# Designing a minibinder against a DUF5615 domain

The target is a bacterial DUF5615 domain-containing protein.

Target sequence: MPRTIRFHLDENCSKSICEGLRRRGVDVSTTPEAGLAGSGDEQQLAHCLANGRVLFTQDRDFLRLDAQGVPHAGVVYCVKDTKSVGELIQCLVLIWEIYEPADLAGRVEYP

Starting binder: PPPPPPEARARTRRIFRRLAERLAQRAGPEKVELFVQRIRQVFGDDDDDDDKEEDEEDLPKMRRYFFRLYREILA

Predicted structure:
């Protein structure tokens, strides 16, 4: 039985990304909704791992944490200001359609 | 650099296949042929060979190209 990707958006992501994903039926949480506003990046990764969510971020610090061996359920990283909100939504929906959680666990993907 | 683990290559092939199947559904067989042909042009014809020299770092770049090309073909 296939399993569907569930995302978590870090605090700095545009709320329009969350709204666009949700309109398309994608399961998304955000750092403010999780009660994690102001928490450190490692704490956010630990939250994502505990809840089986792939983090979407534009903050390079999460790439550093991955390189240091901090465990996570997957990271999708996009360089800031390289894609519009609409393009980001399209990329994330495509990942949601094509990938399974096991394809991203512990890995970083670059749309 | 060491060769990619078999799982990493299998995952990349699986992602390619799923994109091609999705493209067939949305845009038809002509677009799938274009997708496959472009991938072969960039990464070569012998992508199932036994002495491939690709390392593990090349596979994520291939997948990124797959997604980019898919979106371009659908645009």
């Amino acid at each position: 039985m296939p399993r569907t990707i569930r995302f978590h958006l870090d605090e700095n992501c545009s709320k329009s990304i969350c709204e666009g994903l949700r309109r398309r039926g994608v399961d998304v949480s955000t750092t403010p909704e999780a009660g994690l506003a102001g928490s450190g990046d490692e704490q956010q990764l630990a939250h994502c791992l505990a809840n089986g969510r792939v983090l979407f971020t534009q903050d390079r610090d999460f790439l550093r944490l991955d390189a240091q061996g901090v465990p996570h359920a997957g990271v999708v990283y996009c360089v800031k200001d390289t894609k519009s909100v609409g393009e980001l939504i399209q990329c994330l929906v495509l990942i949601w359609e094509i990938y399974e959680p096991a394809d991203l666990a512990g890995r970083v993907e670059y749309p | 650099p060491p060769p990619p683990p078999p799982e990493a290559r299998a995952r990349t092939r699986r992602i390619f296949r799923r994109l091609a199947e999705r493209l067939a559904q949305r845009a038809g067989p002509e677009k799938v042929e274009l997708f496959v042909q472009r991938i072969r042009q960039v990464f070569g014809d012998d992508d199932d060979d036994d002495d491939k020299e690709e390392d593990e770092e090349d596979l994520p770049k291939m997948r990124r190209y797959f997604f980019r090309l898919y979106r371009e073909i659908l645009a």

All structures and outcomes described here are model predictions, and none comes from an experiment.

## The binder's helices and the target's Arg107

Step 1 changes the binder's phenylalanine 16 and glutamine 41 to alanine, and the pair is predicted to be harmless. Neither position, in the first and second helices respectively, keeps a steady contact with the target before or after. With nothing gained, the starting design remains the running best.

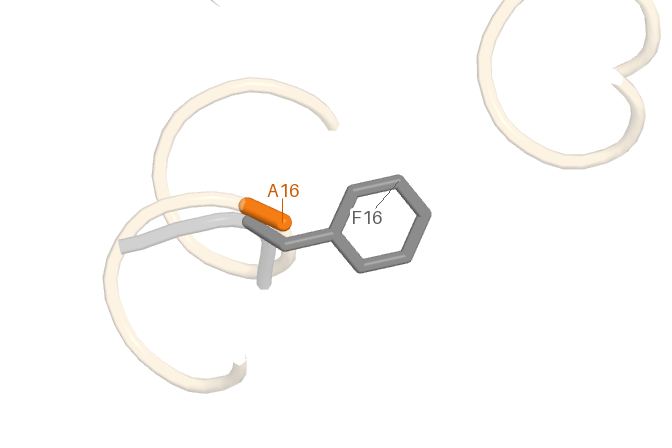
Phenylalanine 16 to alanine, with the old side chain gray and the new one orange; target residues, blue in these close-ups, are too distant to appear here. Only one of the repeated predictions is pictured each time, with dashes for its possible hydrogen bonds; the text counts only contacts that most of the models share.

Step 2 swaps isoleucine 15 to alanine and phenylalanine 67 to proline, which is predicted to destabilize the complex severely. Ile15 lay against the target's Ile98 and Tyr99, and Phe67, in the third helix, against target Leu94, Ile95 and Tyr99. The variant has no reliable placement. Both swaps remove hydrophobic surface, and proline also disrupts helices, so either could be responsible.

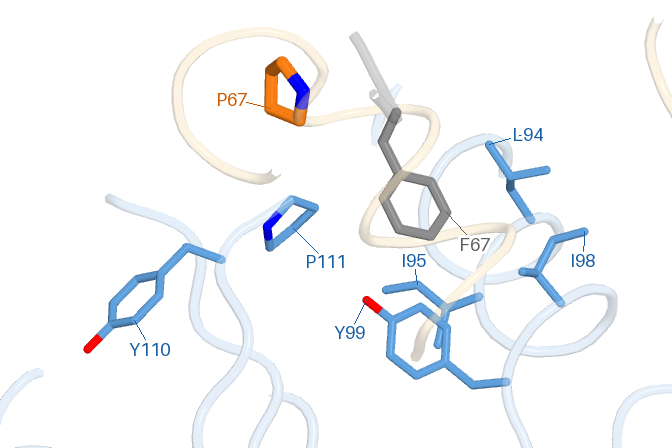
Phenylalanine 67 to proline, overlaid on the earlier pose, with target Leu94, Ile95, Ile98, Tyr99, Tyr110 and Pro111.

In step 3, arginine 11 to methionine and valine 32 to alanine are together favored by the calculation. Met11 keeps the arginine's packing against target Asp103 and Arg107, but no longer puts a positive charge beside Arg107, which probably relieves repulsion. Position 32 makes no steady contact in either form. The binder's Pro6 also settles against target Ala102 and Asp103, with a backbone hydrogen bond to Arg107. Both swaps enter the running best.

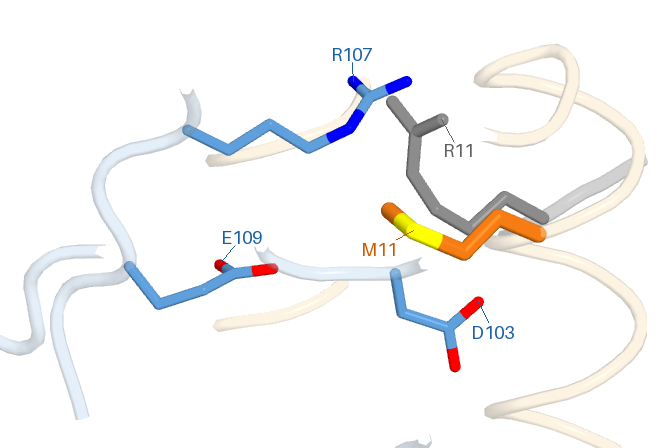
Arginine 11 to methionine beside target Asp103, Arg107 and Glu109.

Step 4, arginine 18 to leucine, makes little predicted difference. Leucine still touches target Ile98 but gives up a hydrogen bond to that residue's backbone and a salt bridge to target Glu100. Exposed polar contacts compete with water, which may be why losing these costs so little. Arg18 stays.

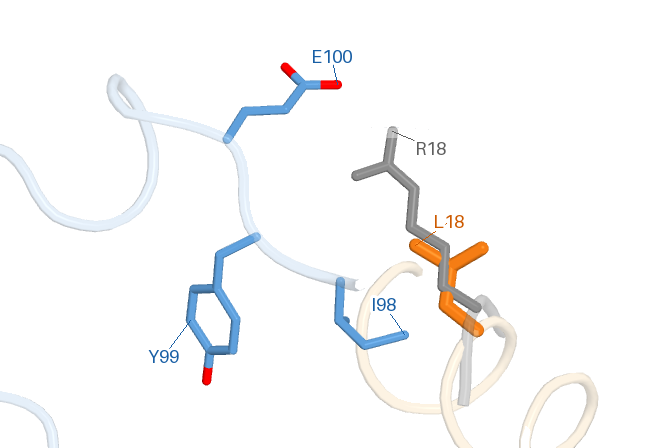
Arginine 18 to leucine near target Ile98, Tyr99 and Glu100.

## The binder's opening loop and first helix

Step 5 pairs proline 6 to lysine with alanine 8 to aspartate, and the calculation has no clear preference. Lys6 loses the proline's contacts. Meanwhile Asp8 forms a salt bridge with target Arg107, which the alanine only grazed, and the binder's Pro3 comes to rest against that arginine. Gains and losses may balance, and neither swap is kept.

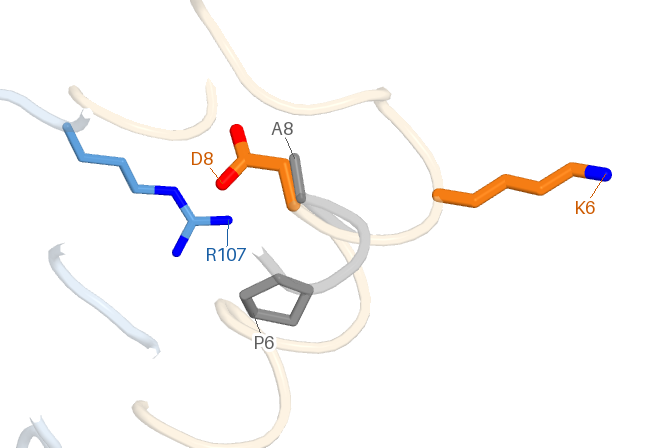
Proline 6 to lysine and alanine 8 to aspartate near target Arg107, with the old binder overlaid on the new pose.

Proline 6 to glutamate, alone in step 6, is predicted to be harmless. The loop's contacts with target Ala102, Asp103 and Arg107 disappear, while the binder's Arg18 pairs with target Asp103 and its Arg63 leans on target Glu109. Pro6 looks dispensable, though it remains in the running best.

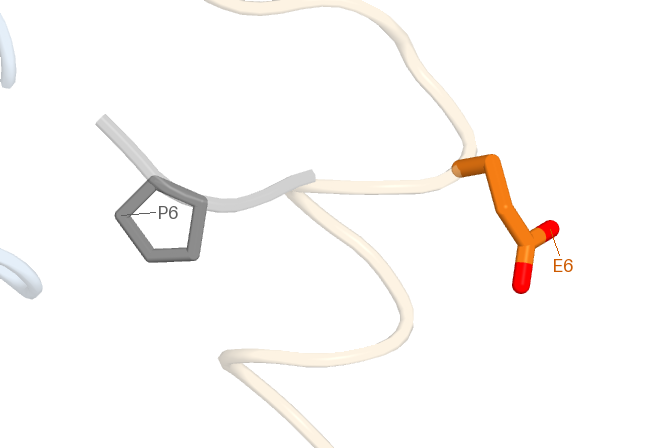
Proline 6 to glutamate, with the old binder overlaid on the new pose and no target residue near enough to draw.

Step 7 repeats proline 6 to glutamate and adds methionine 11 to arginine, a combination predicted to be harmful. Arg11 hydrogen-bonds to the backbone of target Asp103, and the binder's Arg71 pairs with target Glu87, but the positive charge is back beside target Arg107. Because Glu6 alone was neutral, the loss points to position 11, with repulsion the likely reason. Met11 stays.

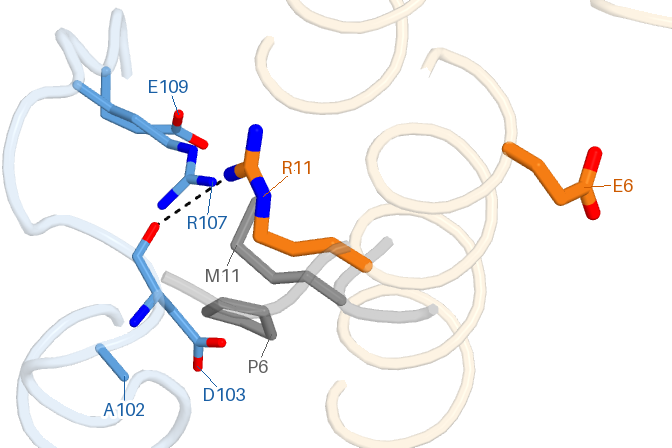
Methionine 11 to arginine and proline 6 to glutamate, with target Ala102, Asp103, Arg107 and Glu109.

## Around the target's Leu94 and Tyr110

The calculation strongly disfavors step 8, leucine 19 to isoleucine with arginine 64 to glutamate. Ile19 still reaches target Leu94 but loses Ile98, and the binder's Pro6 contacts vanish. Glu64 lies against target Tyr110 as the arginine did, but brings negative charge toward a stretch that includes target Glu109. Poorer packing or repulsion could each contribute, and both swaps are dropped.

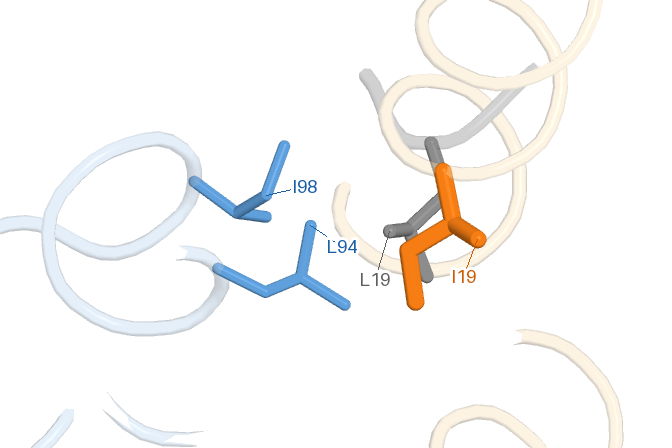
Leucine 19 to isoleucine beside target Leu94 and Ile98.

Step 9, proline 60 to isoleucine with tyrosine 70 to histidine, is predicted to stabilize the complex. Pro60 had no steady partner, whereas Ile60 packs against target Tyr110 and should suit a helix better. His70 keeps the tyrosine's contact with target Leu94. Elsewhere, the binder's Glu56 gains a salt bridge to target Arg107 and its Arg71 leaves target Cys91. The credit cannot be divided, and both swaps join the running best.

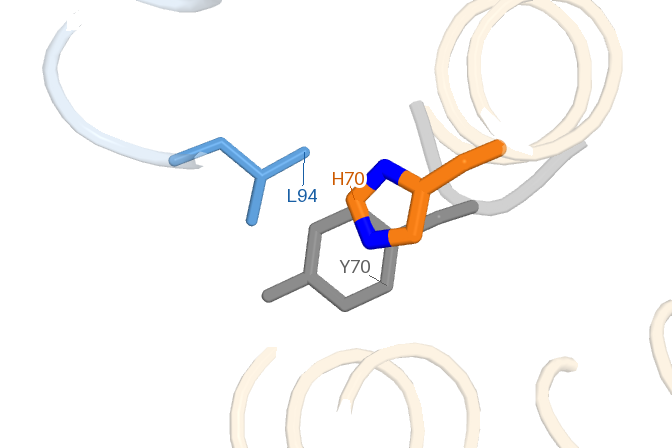
Tyrosine 70 to histidine beside target Leu94.

For step 10, isoleucine 15 to valine with arginine 22 to isoleucine, the prediction is essentially unchanged. The shorter Val15 holds target Tyr99 but loses Ile98. Ile22 merely brushes target Leu94, Glu97 and Ile98, giving up the arginine's salt bridge to Glu97, while the binder's Arg71 returns to target Cys91. The trimmed interface is tolerated but not adopted.

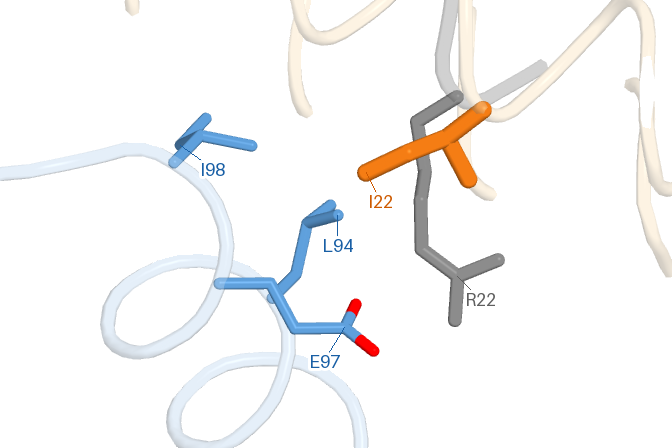
Arginine 22 to isoleucine near target Leu94, Glu97 and Ile98.

## The first helix along the target's Ile98 and Tyr99

Step 11 swaps methionine 11 to tyrosine and is predicted to be very harmful. Tyr11 keeps the contacts with target Asp103 and Arg107, reaches Tyr99 and hydrogen-bonds to Glu109, so the contacts do not explain the loss. Perhaps a rigid ring fits less easily than a slender, flexible chain. Met11 is retained.

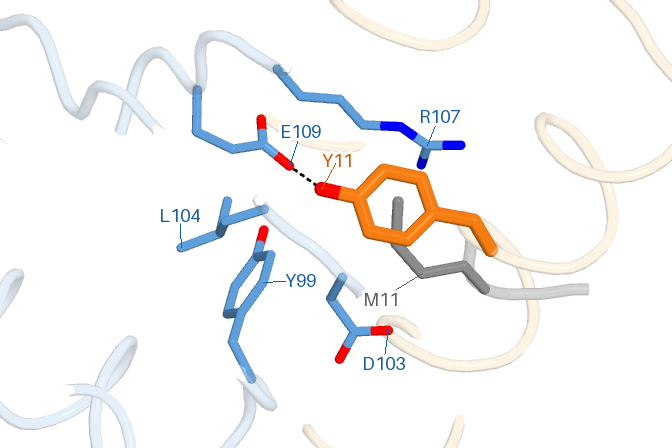
Methionine 11 to tyrosine among target Tyr99, Asp103, Leu104, Arg107 and Glu109.

Changing both isoleucine 15 and leucine 19 to methionine in step 12 is predicted to be harmless. Met15 covers target Ile98 and Tyr99 as before, while Met19 keeps Ile98 but loses Leu94. The binder's Phe67 trades target Tyr99 for Glu109. This patch seems to accept some reshaping by hydrophobic side chains, but the running best does not change.

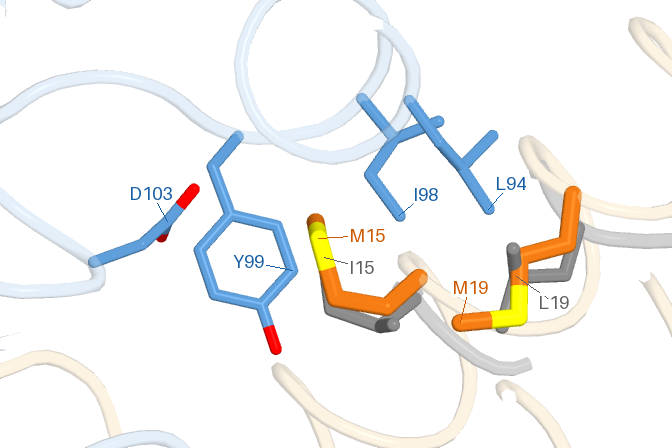
Isoleucine 15 and leucine 19 to methionine, with target Leu94, Ile98, Tyr99 and Asp103.

## The charged residues of both contact helices

Step 13, isoleucine 60 to valine with arginine 63 to alanine, is predicted to destabilize the complex greatly. Ile60 rested on target Tyr110 and Arg63 formed a salt bridge with target Glu109; the variant cannot be placed with confidence. Earlier designs managed without a contact from position 60, so suspicion falls on losing Arg63, though it is not tested alone. Both swaps are discarded.

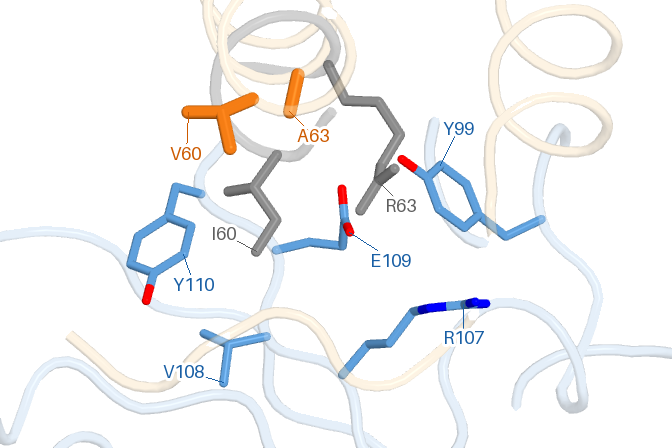
Arginine 63 to alanine and isoleucine 60 to valine, overlaid on the earlier pose, with target Tyr99, Arg107, Val108, Glu109 and Tyr110.

In step 14, arginine 63 to glutamate with arginine 71 to tyrosine is heavily disfavored by the calculation. No dependable pose emerges. Tyr71 would remove a positive charge near target Lys83, but Glu63 would turn attraction to target Glu109 into repulsion. The result again implicates position 63 without clearing the tyrosine, and both arginines stay.

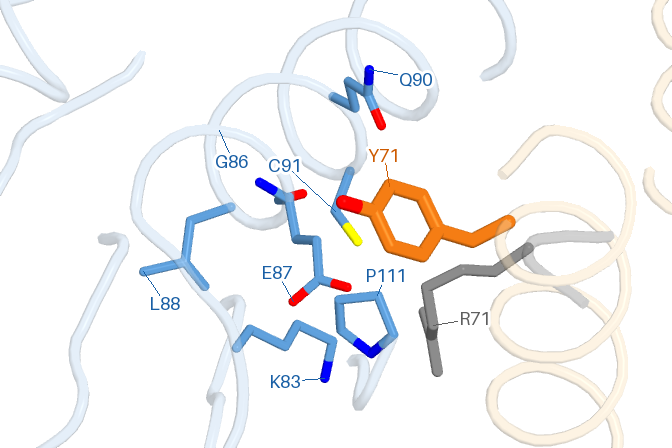
Arginine 71 to tyrosine, overlaid on the earlier pose, with target Lys83, Gly86, Glu87, Leu88, Gln90, Cys91 and Pro111.

Step 15 brings arginine 18 to glutamate and leucine 19 to lysine, with a large predicted destabilization. The model no longer settles on a binding position. Glu18 would face target Glu100, the arginine's former partner, and Lys19 would put a charge against the hydrophobic target residues Leu94 and Ile98. Either could be costly, and neither is kept.

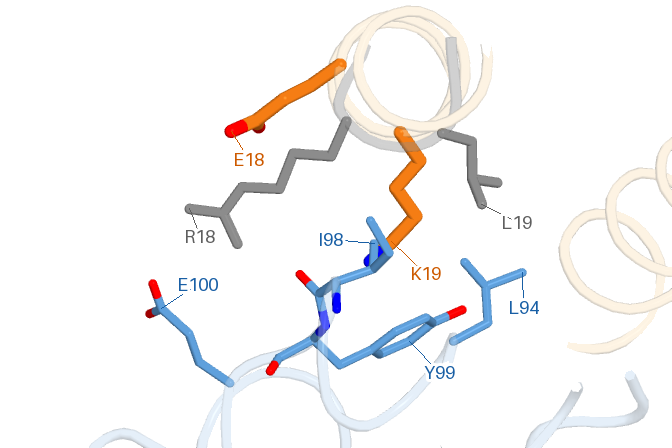
Leucine 19 to lysine and arginine 18 to glutamate, overlaid on the earlier pose, with target Leu94, Ile98, Tyr99 and Glu100.

Arginine 14 to tyrosine, the only swap in step 16, is predicted to be severely harmful. Arg14 made a salt bridge with target Asp103, and the variant has no trustworthy pose. That charge pair probably helps seat the first helix, although the ring's bulk may also interfere. Arg14 stays.

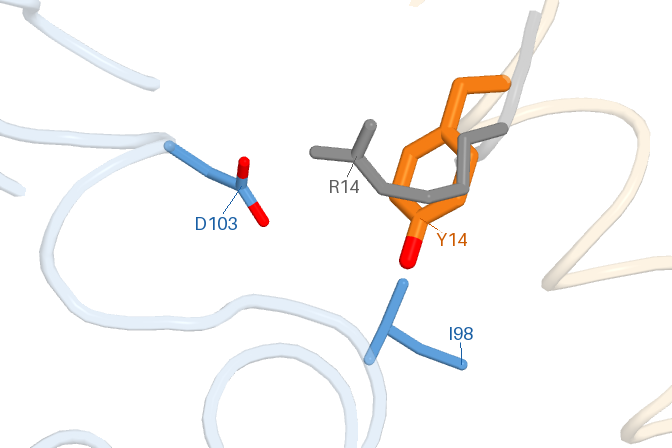
Arginine 14 to tyrosine near target Ile98 and Asp103.

## The target's Tyr110, the opening loop and the hydrophobic patch

The calculation favors step 17, arginine 64 to glutamine. Gln64 keeps the packing against target Tyr110 and adds a hydrogen bond to its backbone, while the binder's Arg71 regains target Cys91. The neutral amide can donate that bond, which the glutamate of step 8 could not, and this plausibly explains the gain. The variant becomes the running best.

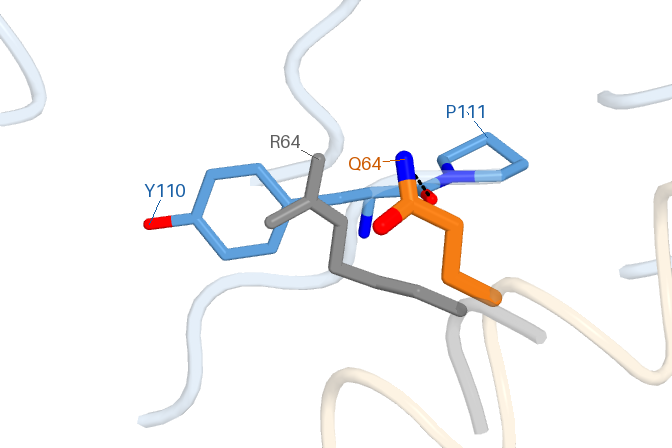
Arginine 64 to glutamine beside target Tyr110 and Pro111.

Step 18, proline 5 to isoleucine, is neither favored nor disfavored. Pro5 only skimmed target Ala102, Ala105 and Arg107, and Ile5 has no lasting contact. New salt bridges from the binder's Arg18 to target Asp103 and its Arg26 to target Glu97 bring no clear predicted benefit, so Pro5 remains.

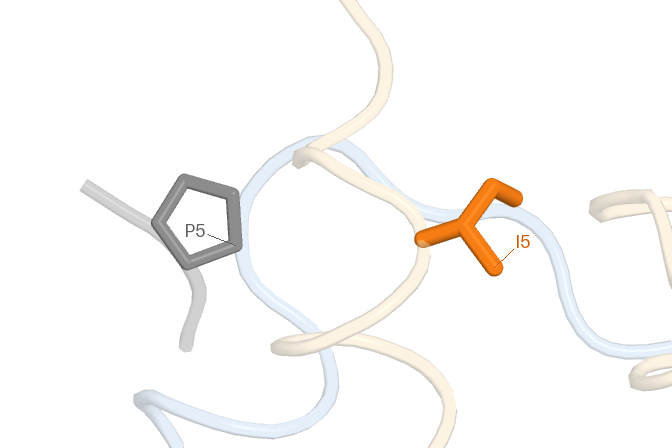
Proline 5 to isoleucine, with the old binder overlaid on the new pose and no target residue within drawing range.

In step 19, isoleucine 15 to threonine is predicted to destabilize the complex sharply. Ile15 packed against target Ile98 and Tyr99, and the variant lacks a credible pose. Threonine is about the size of the valine tolerated in step 10, so the likely problem is its hydroxyl, which is costly to bury against a hydrophobic surface. The swap is not kept.

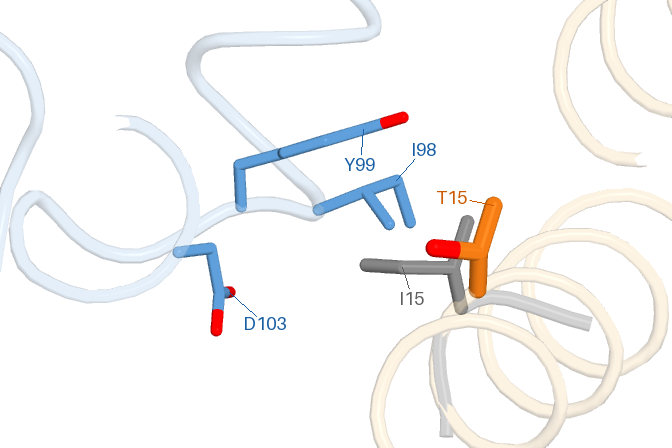
Isoleucine 15 to threonine, overlaid on the earlier pose, with target Ile98, Tyr99 and Asp103.

## The interface as a whole

The best design overall comes from step 17 and carries Met11, Ala32, Ile60, Gln64 and His70. The calculation favors it greatly over the start and models its interface with confidence.

Final binder: PPPPPPEARAMTRRIFRRLAERLAQRAGPEKAELFVQRIRQVFGDDDDDDDKEEDEEDLIKMRQYFFRLHREILA

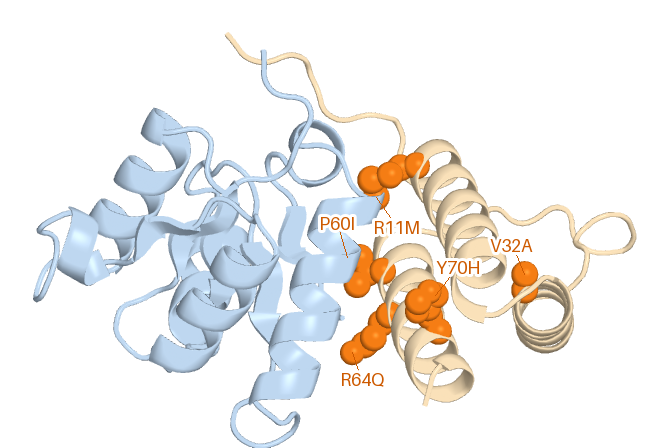
The final complex, with the target pale blue, the binder pale orange and the side chains changed from the start as orange spheres.

The predictions favor hydrophobic cover for the target's Leu94, Ile95, Ile98 and Tyr99, supplied by the binder's Ile15, Leu19 and Phe67. Around this core they favor binder Arg14 facing target Asp103 and, less certainly, Arg63 facing target Glu109. Beside target Arg107, binder position 11 does best with uncharged, flexible methionine. At target Tyr110 they favor a hydrogen bond from binder Gln64, and packing from Ile60 probably helps. The binder's opening loop and its salt bridges from Arg18 and Arg22 appear more negotiable.

The calculation argues against threonine at binder position 15, arginine or tyrosine at 11, and tyrosine at 14. On the weaker evidence of paired swaps, it also argues against proline at 67, a charge at 19, and glutamate at 18, 63 or 64, near the target's own acidic residues.